# Minibinder variants against bacterial acyl carrier protein

Target, acyl carrier protein: MLEQVIEIISDELNLDKEQIKKESRLREDLGVDSLDVVELVMRLEETFNVSVADDAAQKLETVGDIVDYLATLKA

Starting binder: SREVRIIDELIRLFRESSDFLIRAYKEAARELGGKDPEEKERLYDLLVDAIIARFWALRRAILSLPSEEDRKEMMRKAAEAWHAVYRELRRLQQ

Computed backbone of the complex, before any changes:
């Protein structure tokens, strides 16, 4: 799951996968802005076949937070 | 179904109202004539915030549909509208 999330972020932000770690902060480390958050949510939903609530999306600070949240939806 | 028809109309209205807001922003930015880049940025942020808030509301409406098949289909359509608006918003940041 982590590897798939890294791939999506890499493709969306045009970043090298080696630069993206579980601990990476979306805004502070990777430069994700409010438009990127919506786009990432749409891509994650499509890839993992889940629905992401808007209040949950606002709480995602790190790449690891995304993975942890997706794990709660797949359970 | 009637719910799907309403949602389909909401997706169309999201796109059309977003296009209208973008045009209003462009006119306001032109009137500034490059004289106040801080105000232009504030107007851009307001535009983005308004569009994002409306898109989240549209998503909530789609997710209220009882049929999983309908939810997936309507979300796919909404995503197409979102991507078109997203591209234009990114172009305006230039």
């Amino acid at each position: 799951m982590l590897e798939q999330v890294i791939e999506i972020i890499s493709d969306e932000l045009n970043l090298d996968k080696e630069q993206i770690k579980k601990e990476s902060r979306l805004r502070e480390d990777l430069g994700v802005d409010s438009l990127d958050v919506v786009e990432l949510v749409m891509r994650l939903e499509e890839t993992f076949n889940v629905s992401v609530a808007d209040d949950a999306a606002q709480k995602l600070e790190t790449v690891g937070d995304i993975v942890d949240y997706l794990a709660t939806l797949k359970a | 179904s009637r719910e799907v028809r309403i949602i389909d109309e909401l997706i169309r209205l999201f796109r059309e109202s977003s296009d209208f807001l973008i045009r209003a922003y462009k006119e306001a930015a032109r009137e500034l004539g490059g004289k106040d880049p801080e105000e232009k940025e504030r107007l851009y942020d307001l535009l983005v915030d308004a569009i994002i808030a409306r898109f989240w509301a549209l998503r909530r409406a789609i997710l209220s549909l009882p049929s999983e098949e309908d939810r997936k289909e309507m979300m796919r359509k909404a995503a197409e509208a979102w991507h078109a608006v997203y591209r234009e918003l990114r172009r305006l940041q230039q």

All structures and binding effects described here were predicted by computation, and none was measured.

## A79Y, W82K and R90Y

Introduced into the starting binder, A79Y, W82K and R90Y produced a large loss in predicted binding. No reliable complex emerged. On the binder's third helix, W82 had covered the target's L35, V38 and E39, while R90 had formed salt bridges with its D33 and D36. Losing both may have been too much, though crowding by Y79 near the target's M42 was also possible.

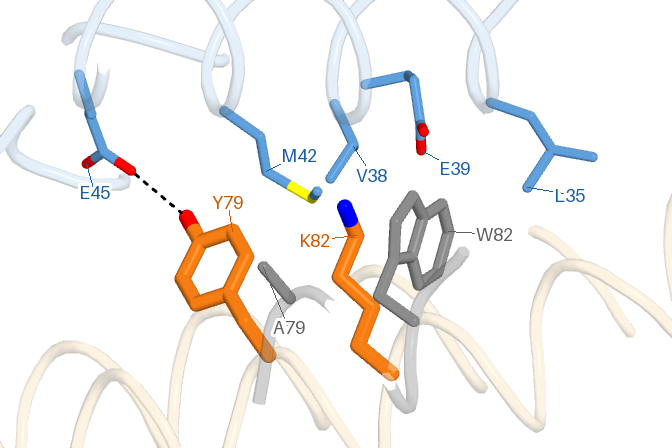
W82K and A79Y near target L35, V38, E39, M42 and E45, with old side chains gray, new ones orange and target residues blue. These views use one predicted model apiece and draw its polar contacts as dashes; the description keeps to bonds found in a majority of the models.

## L89V and R90D

The binder bearing L89V and R90D was predicted to stick about as well as the parent sequence, still the starting design. V89 kept leucine's contact with the target's L35, while D90 gave up both salt bridges. Surprisingly for such an acidic patch, those charge pairs appeared dispensable at this stage. Neither replacement was kept.

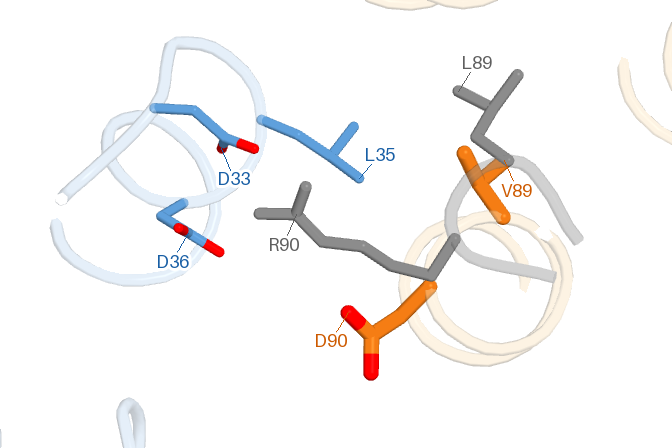
R90D and L89V beside target D33, L35 and D36.

## W56Y and W82R

Grafting W56Y and W82R onto the parent sequence greatly loosened its predicted grip. The binder could not be placed with confidence. W56, on the second helix, had lain against the target's V38, V41, D54 and A57. Both tryptophans gave way to more polar residues, and charge at position 82 probably suited the greasy surface around L35 and V38 poorly.

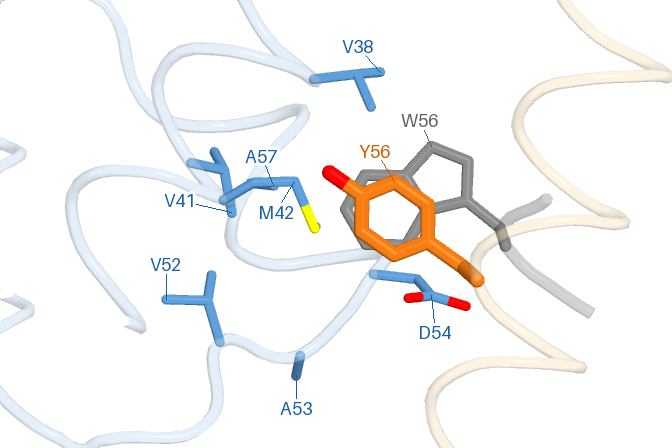
W56Y among target V38, V41, M42, D54 and A57.

## V48K, F55D and A79G

The takeaway for V48K, F55D and A79G was that predicted binding deteriorated. K48 still reached the target's L35, but D55 only grazed V38 and M42, which F55 had covered. A carboxylate beside hydrophobic residues on an acidic protein was a plausible cause, although glycine could also have destabilized the third helix.

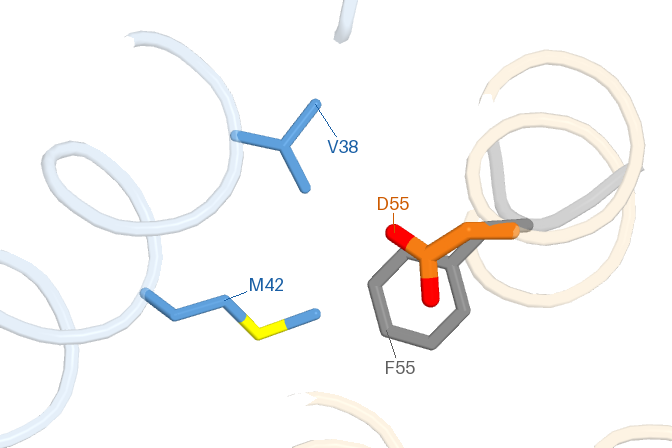
F55D opposite target V38 and M42.

## R59Q and A79V

Under R59Q and A79V, predicted binding was essentially unaffected. Q59 retained a hydrogen bond to the target's V52 backbone but lost arginine's salt bridge with E45 and its contact with M42. V79 gained packing against the target's M42 and E46, so the effects may have cancelled. The parent sequence stayed unchanged.

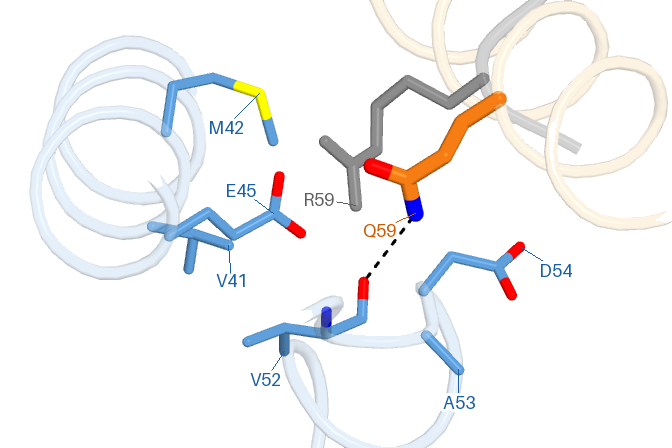
R59Q near target M42, E45 and V52.

## L63N and H83R

Introduced into the parent sequence, L63N and H83R produced a gain in predicted binding. On the second helix, L63 had only brushed the target's S51, whereas N63 hydrogen-bonded to it. On the third, R83 exchanged histidine's hydrogen bond to the target's E39 for salt bridges with E39 and E46, despite the like-charged R43 nearby. Either polar match could have helped, and both were carried forward.

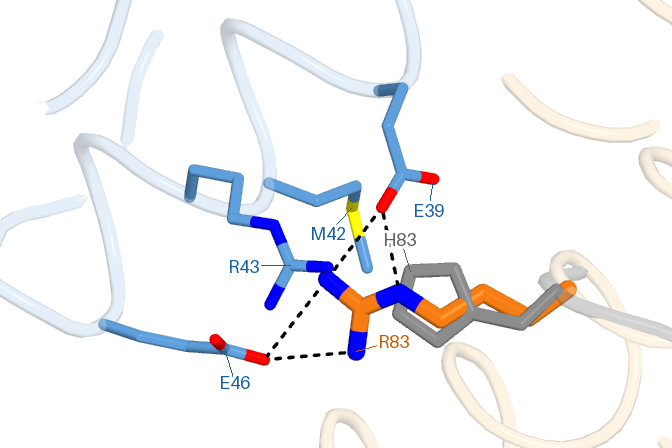
H83R among target E39, M42, R43 and E46.

## R83L and R90N

The binder bearing R83L and R90N was predicted to stick about as well as its new parent. Both positions lost their salt bridges, while the binder's W56, W82 and Y86 picked up contacts with the target's V38, E39 and D36, respectively. Those gains may have compensated. The arginines stayed in the parent sequence.

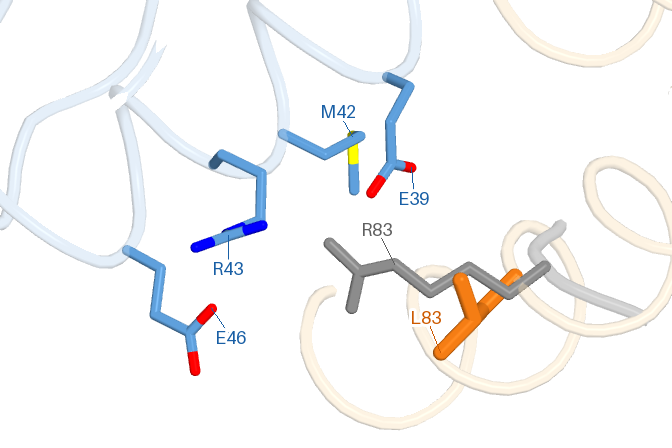
R83L near target E39, M42, R43 and E46.

## R60F and A79V

Grafting R60F and A79V onto the parent sequence left its predicted grip about the same. F60 lost the salt bridge with the target's D54 and found no lasting partner, and V79 hardly reached M42 this time. The bridge therefore seemed inessential. Neither replacement was adopted.

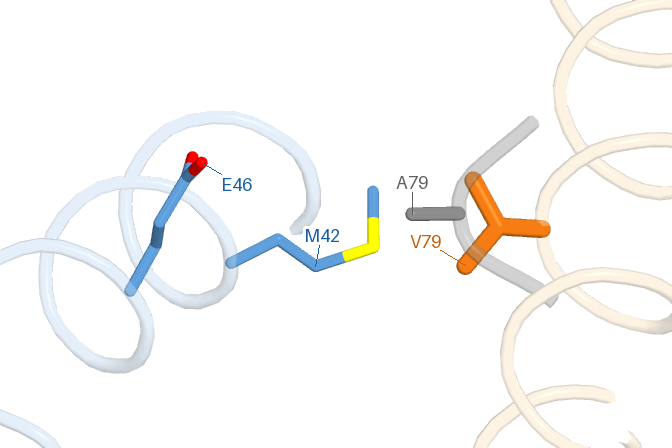
A79V beside target M42 and E46.

## F55L and R59Q

For F55L and R59Q, the takeaway was weaker predicted binding. L55 held the target's M42 but no longer covered V38, and Q59 made a hydrogen bond to E45 in place of a salt bridge. R59Q had been tolerated alongside A79V, so either leucine fitted poorly or that valine had masked a cost.

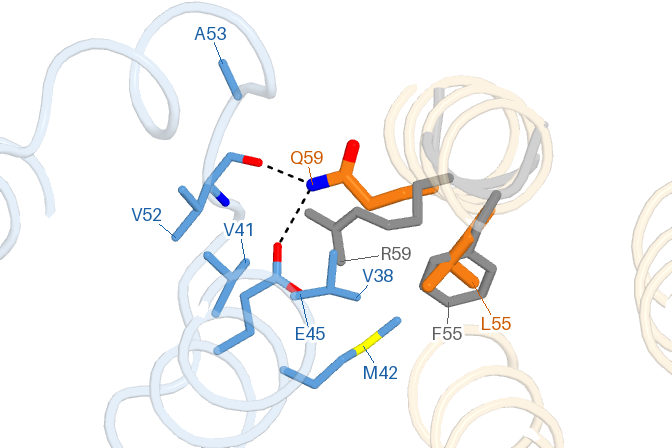
R59Q and F55L facing target V38, M42, E45 and V52.

## W56V, M75E and Y86K

Under W56V, M75E and Y86K, predicted binding hardly changed. V56 touched the target's D54 but lost V41 and A57, while position 75 had no persistent contact before or after. K86 traded packing on the target's L35 for a salt bridge with E39. Neither large ring seemed indispensable, but the variant was set aside.

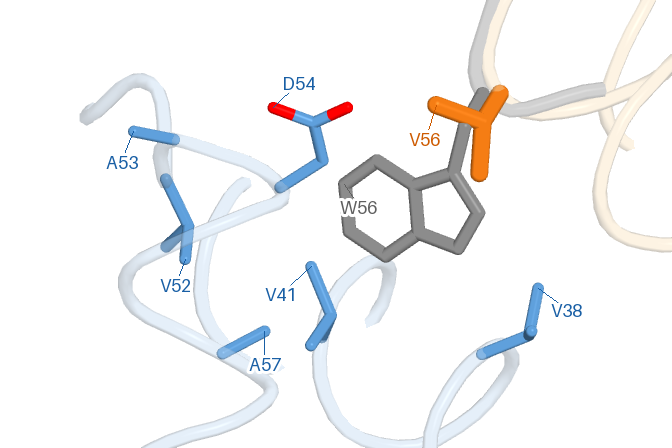
W56V near target V41, D54 and A57.

## W82F and Y86A

Introduced into the parent sequence, W82F and Y86A improved predicted binding. F82 lost tryptophan's hydrogen bond to the target's E39 but packed against V38, E39 and M42. A86, a helical turn away, only skimmed L35, where tyrosine had rested. Trimming both side chains may have let the third helix settle more snugly, as the binder's R83 also reached M42. This became the parent sequence.

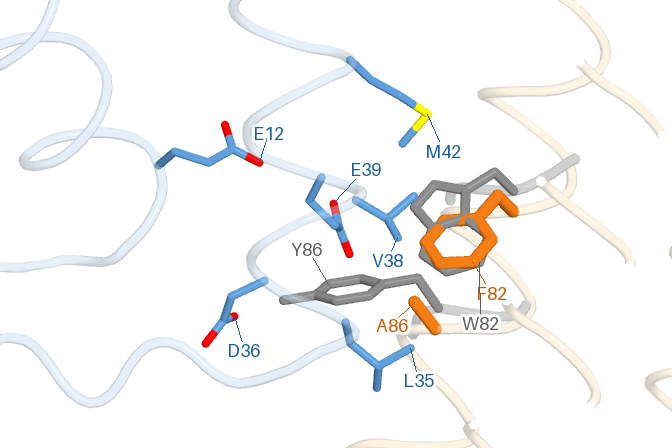
W82F and Y86A over target L35, V38, E39 and M42.

## F55A, W56F and R59M

The binder bearing F55A, W56F and R59M was predicted to stick better than the parent sequence. A55 largely withdrew from the target's V38 and M42, and F56 preserved contact with D54 and A57. M59 gave up arginine's bonds to E45 and the V52 backbone to pack on V41 and M42.

Flexible, nonpolar methionine plausibly suited that patch, and its arrival may explain why position 55 could shrink here. Elsewhere, the binder's N63 gained a hydrogen bond to the target's E45, and its E68 and R71 reached N49, although R60 lost its bridge to D54. All three replacements were kept, with no way to divide the credit.

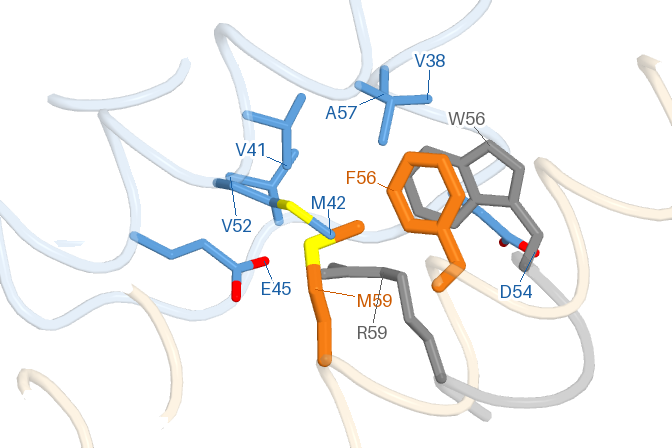
W56F and R59M near target V41, M42, E45, D54 and A57.

## R60K and N63V

Grafting R60K and N63V onto the updated parent left its predicted grip roughly unchanged. Neither residue at position 60 held on to the target. V63 replaced hydrogen bonds to the target's E45 and S51 with packing on S51, suggesting that simple contact could serve here too. The pair was not retained.

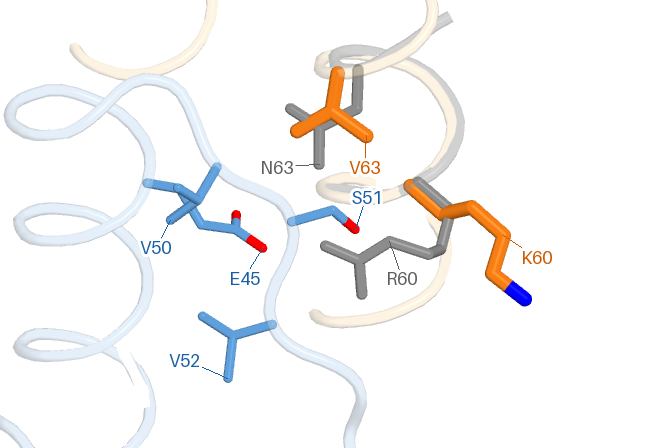
N63V and R60K with target E45, V50, S51 and V52.

## I52F and R60E

The takeaway for I52F and R60E was that predicted binding deteriorated sharply. The contacts did not explain it: the binder's F52 touched the target's S34, L35 and V38 just as isoleucine had, and position 60 remained unengaged. The ring may have been too bulky, or the glutamate may have been repelled by the acidic target.

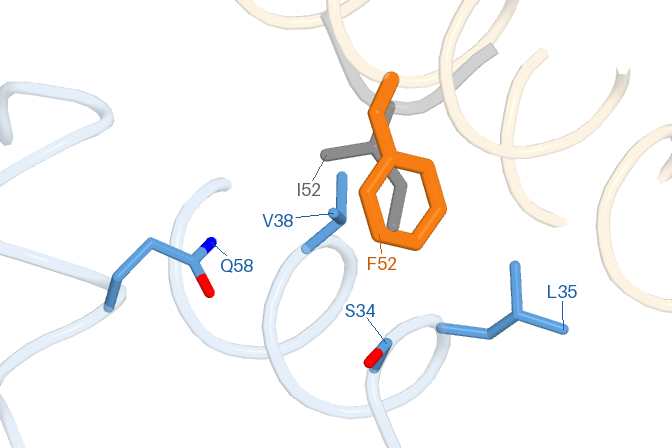
I52F against target S34, L35 and V38.

## F82I and R90L

Under F82I and R90L, predicted binding was far worse. No dependable binding arrangement was found. In the parent sequence, F82 spanned the target's L35, V38, E39 and M42, while R90 paired with D33, D36 and E39. Branched isoleucine probably could not cover the same surface, and leucine offered the acids no charge.

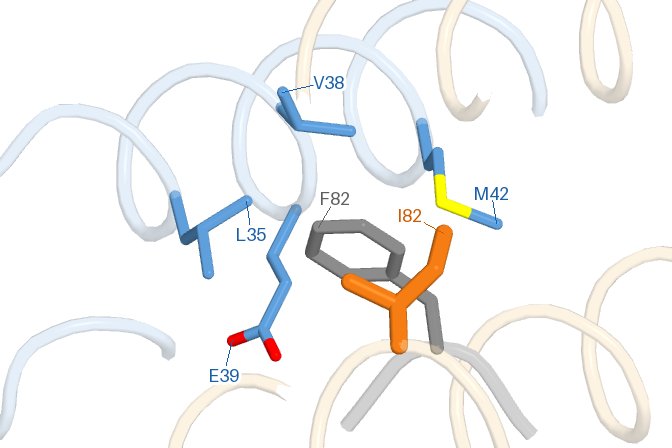
F82I near target L35, V38, E39 and M42.

## E68A, F82M and R90K

Introduced into the parent sequence, E68A, F82M and R90K produced a steep loss in predicted binding. A68 lost contact with the target's N49, and M82 kept only a glancing touch on L35. K90 formed no stable salt bridge despite its positive charge. Hydrophobicity and charge alone apparently could not reproduce the parent's fit.

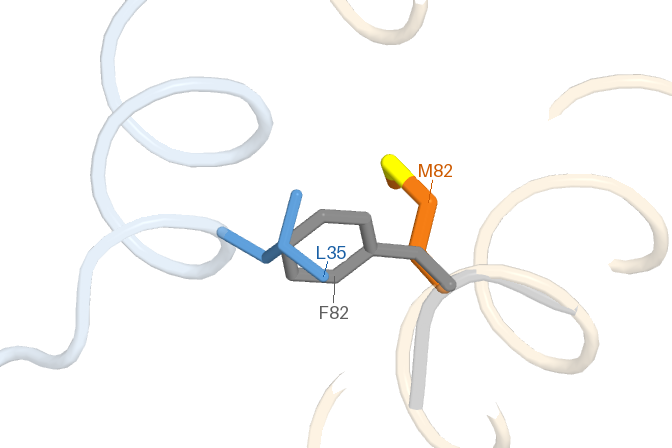
F82M beside target L35, with the old binder superimposed on the new pose.

## E68S and R90H

The binder bearing E68S and R90H was predicted to stick far worse than the parent sequence. Its position on the target was uncertain. The replacements removed the glutamate that had touched the target's N49 and the arginine that had bridged its acidic cluster. R90 had been replaceable earlier, so the trimmed interface may have come to depend on it, though the loss of E68 could also have been responsible.

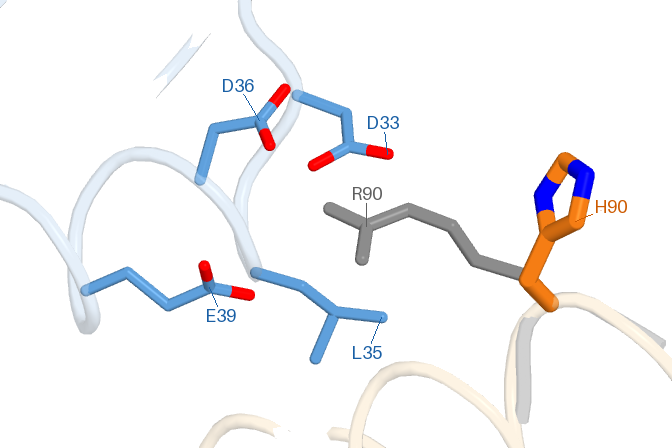
R90H near target D33, L35, D36 and E39, with the variant superimposed on the earlier design's pose.

## The resulting binder

The best design carried F55A, W56F, R59M, L63N, W82F, H83R and Y86A. Its interface was modelled confidently, and its predicted binding was far better than that of the starting binder.

Final sequence: SREVRIIDELIRLFRESSDFLIRAYKEAARELGGKDPEEKERLYDLLVDAIIARAFALMRAINSLPSEEDRKEMMRKAAEAFRAVARELRRLQQ

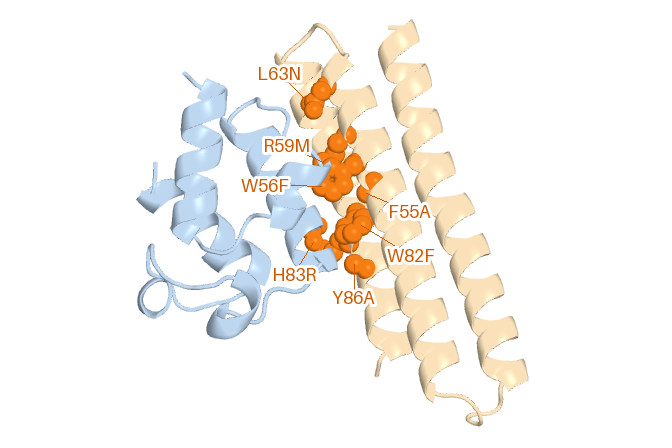
The final complex, with the target pale blue, the binder pale orange and side chains that differ from the start as orange spheres.

## What the target wants from a binder

The predictions favored hydrophobic cover for the target's L35, V38, V41 and M42. On the binder, that meant an aromatic residue at 82, isoleucine at 52 and methionine at 59, supported by M75, A79 and L89, with F56 against the target's D54 and A57. Alanine at 55 and 86 worked alongside those neighbors, so more bulk was not automatically better.

Around this core, the predictions favored arginine at binder position 90, facing the target's D33, D36 and E39. Binder N63 bonded to the target's E45 and S51, E68 and R71 met N49, and R83 ended up paired with E12, although positions 63 and 83 tolerated nonpolar replacements.

The changes to avoid, all inferred from combined replacements, were charged or nonaromatic residues at 82, aspartate at 55, a ring at 52 together with an acid at 60, and loss of R90 once the surrounding side chains had been trimmed.